# Side-chain changes in a minibinder against a bacterial effector binding domain

The target is a protein from Gammaproteobacteria containing a bacterial transcription activator effector binding domain. The site spans helices, strands and loops, and mixes aromatic and aliphatic side chains with polar and charged ones.

Target sequence: MELKTTHVGKVLTIERYLSIPEVGPESIVCCAKAYDTAKSLGLSIEGPWHFISFGIPRDTKTQFQVKFCLPVSGTSNELQSQDIKFEFLGPFYCASRNFQGNLNQLFELGYKPLVEEINNLNSTYTGESREVYHAWEGPESESNIVEIQFGLFRE

Starting binder sequence: SRRFDDELVERLERLARRIKNPRARRILLSLVRAAAAAARDGSPGLFPFPFFAIAYLFALVADDGDDDDEDVELVEEVLDEIFNNLDEAARR

All structures and binding effects described here are computed, and none is a laboratory measurement. Each design changes the reference, meaning the best binder so far. The first reference is the 92-residue starting binder, which the model cannot place reliably on the target.

## 1. Position 34

When Ala34 to Val is modeled in the binder's second helix, the complex is predicted to be less stable. Neither version docks reliably, so contacts cannot explain the difference. The starting binder remains the reference.

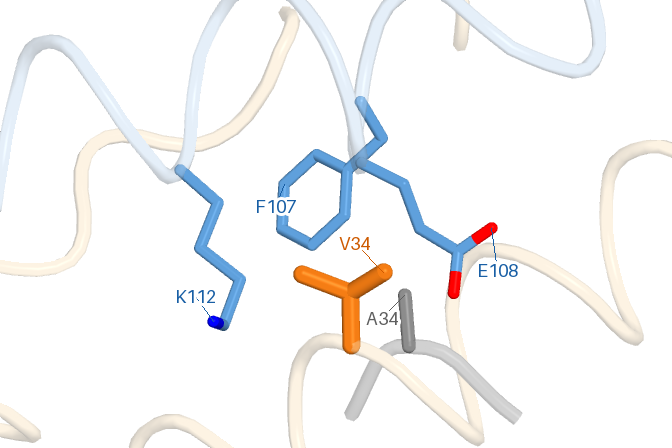
Binder Ala34 to Val near target Phe107, Glu108 and Lys112, with the old side chain gray, the new one orange and target residues blue. The close-ups each come from a single predicted structure, whose polar contacts are dashed; the text follows the consensus of the predictions, so the two can differ.

## 2. Positions 23, 30, 37 and 51

Arg23 to Phe, Ser30 to Thr, Ala37 to Glu and Phe51 to Leu together have the predicted advantage over the reference. A defined binding mode appears. On the second helix, Phe23 rests against target Asn102, Leu103, Asn104, Pro139 and Glu140, Thr30 hydrogen-bonds to target Asn104, and Glu37 forms a salt bridge with target Lys112. On the third, Leu51 meets hydrophobic target Ile20, Ile56 and Phe64. No single change can be credited, and all are carried forward.

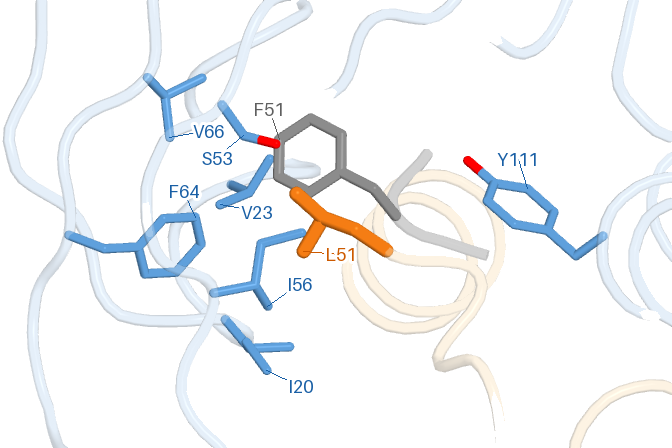
Binder Phe51 to Leu among target Ile20, Val23, Ile56 and Phe64.

## 3. Positions 56, 59 and 60

With Tyr56 to Gln, Ala59 to Arg and Leu60 to Met in the third helix, the design is expected to come out ahead. Gln56 keeps target Leu103 but gives up the tyrosine's contacts with Trp136 and Pro139. The longer Arg59 reaches target Ile28 as well as Gly24, and Met60 settles against target Pro139, which leucine only grazed. Longer, flexible side chains may suit this surface. The design becomes the reference.

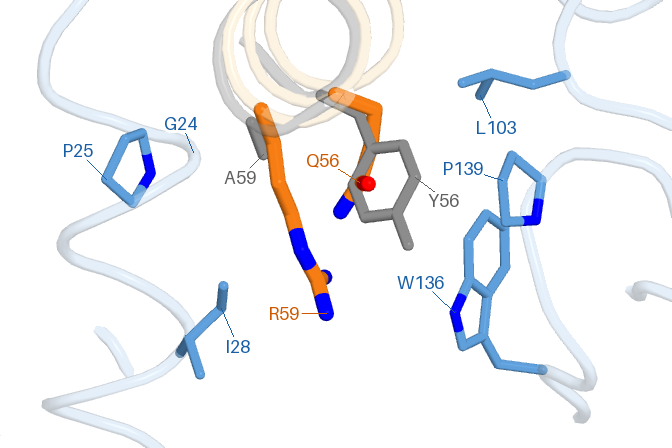
Binder Tyr56 to Gln and Ala59 to Arg near target Gly24, Ile28, Leu103, Trp136 and Pro139.

## 4. Positions 23, 34 and 50

According to the model, Phe23 to Ile, Ala34 to Val and Pro50 to Gln likely diminish binding. Ile23 retains target Pro139 and Glu140 but loses Asn102 through Asn104, perhaps because it lacks the ring's reach. Val34 and Gln50 keep their predecessors' partners. Binder Arg26 gains a salt bridge with target Glu140, while binder Asp80 loses a hydrogen bond to the target Thr60 backbone. The reference stands.

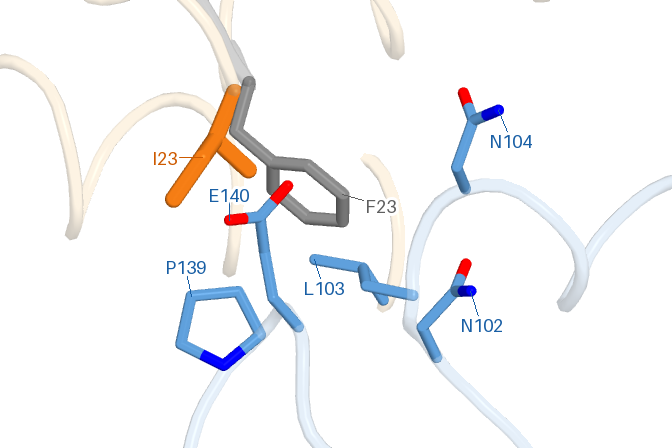
Binder Phe23 to Ile beside target Asn102, Leu103, Asn104, Pro139 and Glu140.

## 5. Positions 23, 51 and 55

The variant with Phe23 to Arg, Leu51 to Phe and Ala55 to Gly is predicted to bind much more weakly than the reference. It no longer docks reliably and is dropped. Two changes restore starting residues, and the third removes the methyl group that touched target Val23. Glycine also tends to destabilize helices, so several causes are plausible.

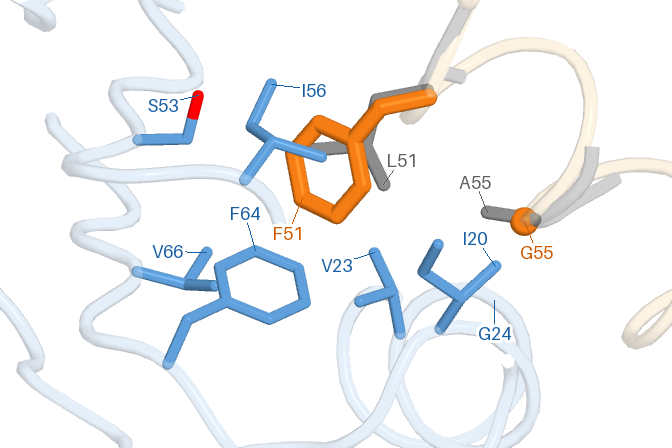
Binder Leu51 to Phe and Ala55 to Gly near target Val23, Ile56 and Phe64.

## 6. Positions 27, 52 and 58

The predicted effect of Ile27 to Ala, Phe52 to Gly and Phe58 to Tyr is to weaken binding greatly. Ala27 trades packing against target Leu103 and Asn104 for a backbone hydrogen bond to Asn104. Gly52 trades the ring's contacts with target Phe51, Glu131, Tyr133 and Trp136 for a backbone hydrogen bond to Glu131. Tyr58 still meets target Ile20 and Pro21. The loss cannot be assigned to one change, and none is kept.

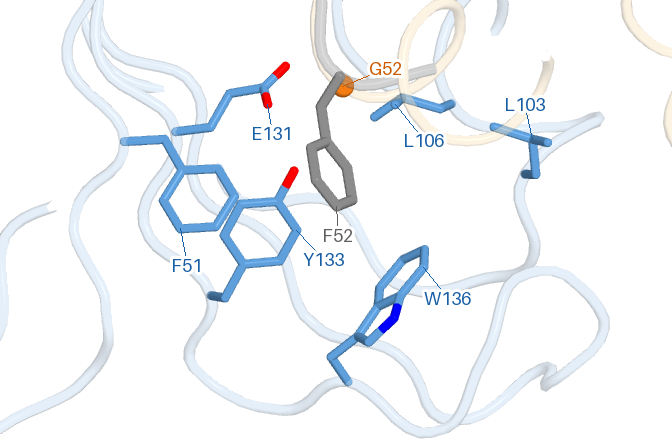
Binder Phe52 to Gly near target Phe51, Glu131, Tyr133 and Trp136.

## 7. Positions 23, 48 and 52

Modeling Phe23 to Arg, Pro48 to Asp and Phe52 to Gly strongly destabilizes the predicted complex. No dependable binding mode remains. In the reference, the binder's loop residue Pro48 lies against target Phe107, Tyr111 and Val115, a largely nonpolar patch where a carboxylate would probably be unwelcome. The reference is retained.

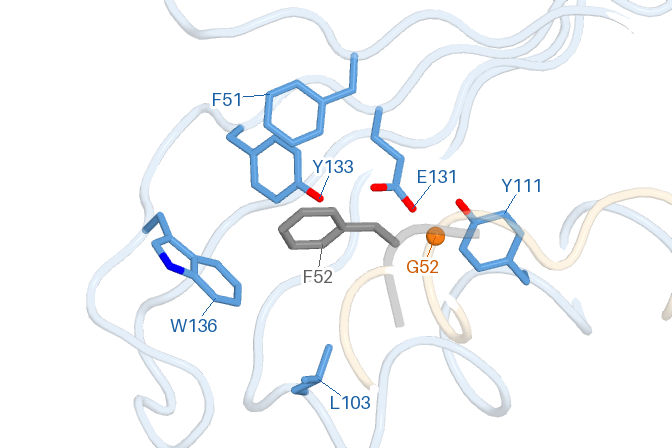
Binder Phe52 to Gly with target Tyr111, Glu131, Tyr133 and Trp136.

## 8. Position 58

Phe58 to Tyr alone leaves the predicted advantage with the reference. The third-helix ring keeps target Pro21 but loses Ile20. In the fourth helix, Asp80 loses its hydrogen bond to the target Thr60 backbone, and Asp87 its salt bridge with target Arg58. The added hydroxyl may fit poorly here and disturb the neighboring helix. Phenylalanine stays.

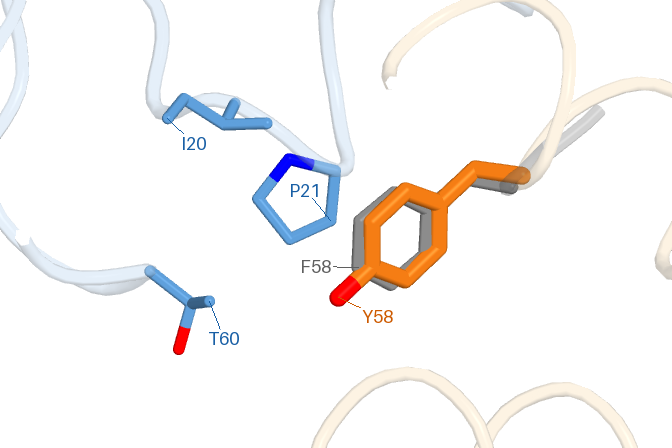
Binder Phe58 to Tyr beside target Ile20, Pro21 and Thr60.

## 9. Positions 23, 27, 46 and 52

A design carrying Phe23 to Arg, Ile27 to Ala, Leu46 to Glu and Phe52 to Gly is expected to fall far behind. Leu46, in a loop, touched target Asn119, but the variant cannot be placed well enough to compare contacts, and it is dropped. Every Arg23 sequence so far shares this problem, suggesting that arginine substitutes poorly for the ring.

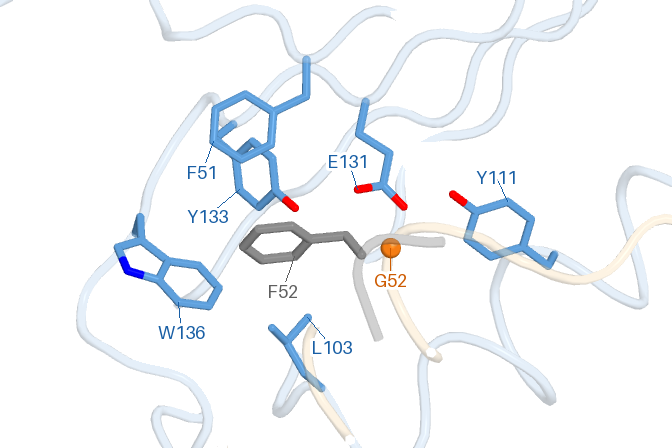
Binder Phe52 to Gly near target Phe51, Leu103, Glu131 and Trp136.

## 10. Positions 27, 34, 58 and 86

The model indicates that Ile27 to Glu, Ala34 to Val, Phe58 to Val and Leu86 to Asp likely diminish binding sharply. Docking is again unreliable. Glu27 puts a charge where isoleucine met target Leu103, and Val58 shrinks the side chain covering target Ile20 and Pro21. Either could contribute, whereas Leu86 only brushed target Arg58. The reference is unchanged.

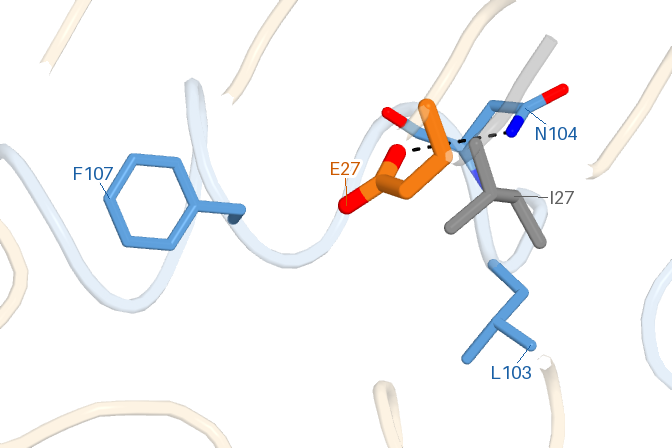
Binder Ile27 to Glu near target Leu103, Asn104 and Phe107.

## 11. Position 52

The variant with only Phe52 to Gly is predicted to bind much more tightly than the reference. The ring's contacts with target Phe51, Glu131, Tyr133 and Trp136 give way to a backbone hydrogen bond with Glu131. Binder Pro50 and Ala53 now reach target Leu106, although Phe23 and Ile27 lose target Leu103.

The bulky ring may have kept the start of the third helix from seating closely. The losses in designs 6, 7 and 9 therefore probably arise from the accompanying changes or their combination with glycine. This design becomes the reference.

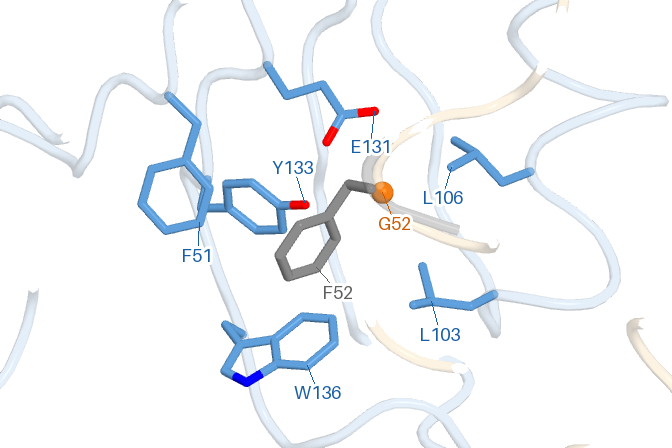
Binder Phe52 to Gly with target Leu106, Glu131, Tyr133 and Trp136.

## 12. Positions 23, 54 and 83

Together, Phe23 to Asp, Ile54 to Leu and Phe83 to Tyr weaken predicted binding substantially. Asp23 only skims target Asn104 and loses Asn102, Pro139 and Glu140, whose charge could repel it. Tyr83, in the fourth helix, keeps target Arg58 but loses Ile20 and Asp59. Leu54 makes firmer contact with target Ile20, which evidently does not compensate. None is kept.

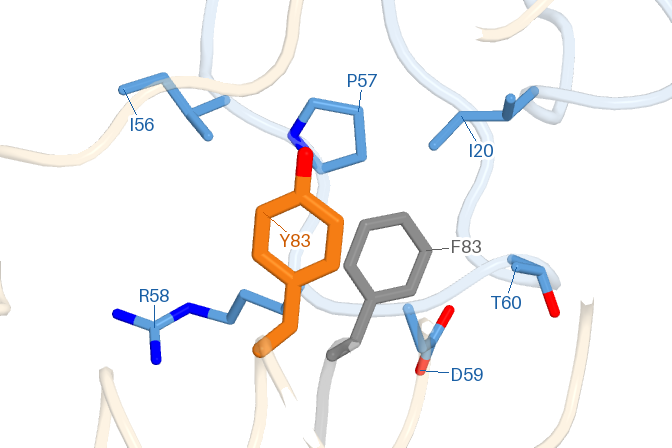
Binder Phe83 to Tyr near target Ile20, Arg58, Asp59 and Thr60.

## 13. Positions 27, 51 and 58

When Ile27 to Asp, Leu51 to Val and Phe58 to Leu are modeled, the predicted complex is far less stable. The binder has no well-defined position. Smaller side chains may leave gaps at target Ile56 and Phe64 and at Ile20 and Pro21, while Asp27 replaces a nonpolar contact with target Asn104 by a charge. The reference holds.

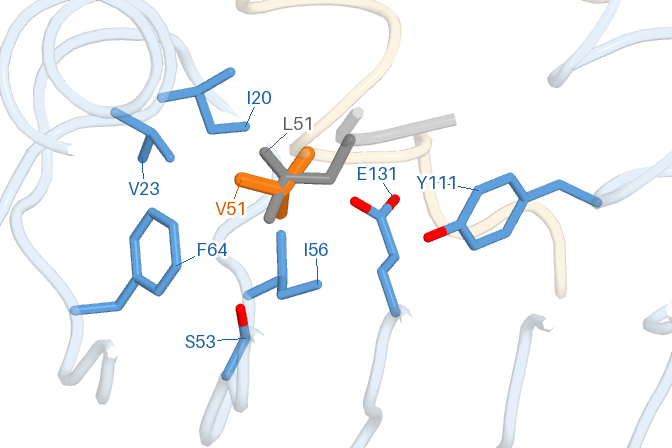
Binder Leu51 to Val among target Ile20, Val23, Ile56 and Phe64.

## 14. Positions 51, 67 and 76

Against Leu51 to Tyr, Asp67 to Ala and Glu76 to Ala, the reference has a large predicted advantage. Tyr51 adds target Ile20 and Val23 to leucine's partners, but may crowd the pocket or bury its hydroxyl. Ala76, in the fourth helix, keeps target Thr60 but loses Pro21 and the salt bridge with Lys61. Loop position 67 has no persistent target contact in either form. The design is dropped.

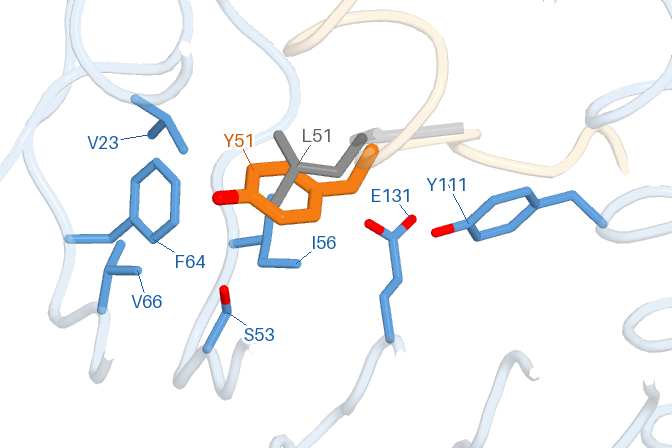
Binder Leu51 to Tyr among target Val23, Ile56, Phe64 and Tyr111.

## 15. Positions 23, 58, 80 and 86

With Phe23 to Ser, Phe58 to Leu, Asp80 to Asn and Leu86 to Phe, the design should finish far behind, according to the model. It does not dock reliably. Two interface rings are removed at once, and Asp80's hydrogen bonds to target Thr60 may weaken without the carboxylate. The reference is retained.

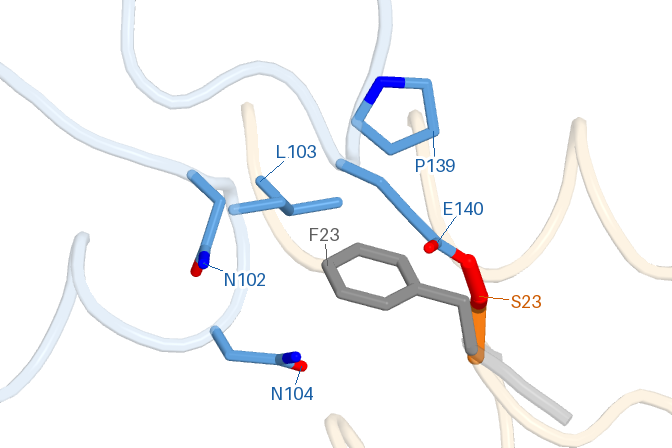
Binder Phe23 to Ser beside target Asn102, Asn104, Pro139 and Glu140.

## 16. Positions 21, 46 and 57

From the model, Asn21 to Gln, Leu46 to Gln and Leu57 to Ala likely enhance binding. Leu46 only grazed target Val115 and Asn119, whereas Gln46 hydrogen-bonds to Asn119, a natural partner for its amide. Binder positions 21 and 57 have no lasting target contact before or after. Binder Phe23 exchanges target Asn102 for Leu103, Leu31 gains target Phe107, and Thr30 loses its hydrogen bond to target Asn104. The Gln46 bond is a plausible but unisolated contributor. All three changes are kept.

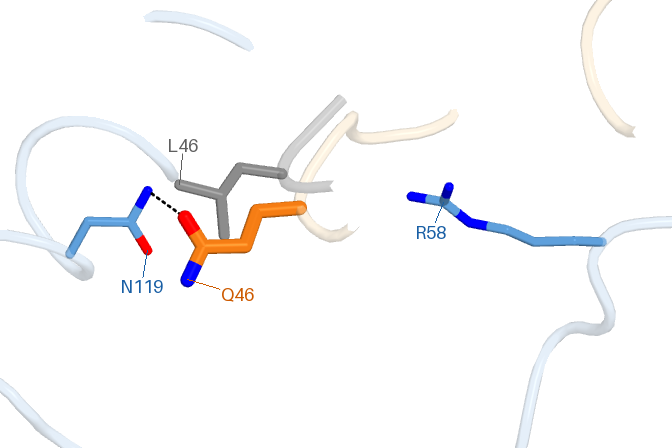
Binder Leu46 to Gln near target Arg58 and Asn119.

## What the predictions favor

Design 16 is the best overall, with a confidently modeled interface and far better predicted binding than the starting binder.

Final binder sequence: SRRFDDELVERLERLARRIKQPFARRILLTLVRAAAEAARDGSPGQFPFPLGAIAQAFRMVADDGDDDDEDVELVEEVLDEIFNNLDEAARR

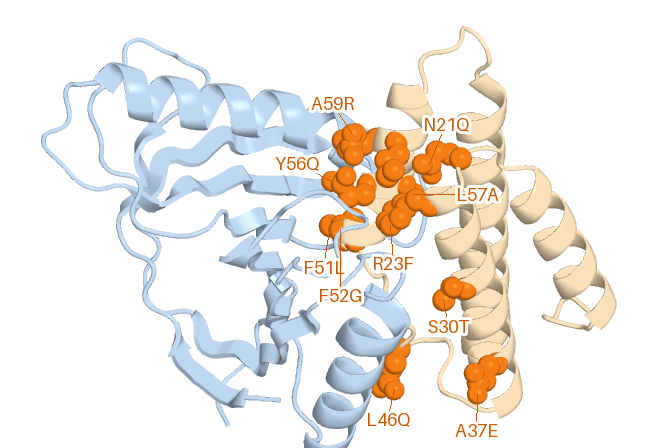
The final complex, with the target pale blue, the binder pale orange and side chains that differ from the start as orange spheres.

The predictions favor nonpolar side chains of the right size. Binder Phe23 spans target Leu103, Asn104, Pro139 and Glu140, with Ile27 beside it. Binder Pro48 and Pro50 cover target Phe107 and Tyr111, Leu51 fits target Ile56 and Phe64, and Phe58 and Phe83 share target Ile20. The clearest single result is at binder position 52, where glycine, with its backbone bond to target Glu131, is strongly preferred to phenylalanine.

Polar side chains are favored where they find partners: binder Gln46 with target Asn119, Asp80 with target Thr60, Arg26 with target Glu108, and Asp87 with target Arg58. Long side chains at binder positions 59 and 60 reach target Ile28 and Pro139.

The predictions argue directly against tyrosine at binder position 58. With less certainty, because the changes came in groups, they also disfavor replacing Phe23, resizing Leu51, shrinking Phe58, placing valine at position 34, and putting acidic side chains at positions 27 or 48.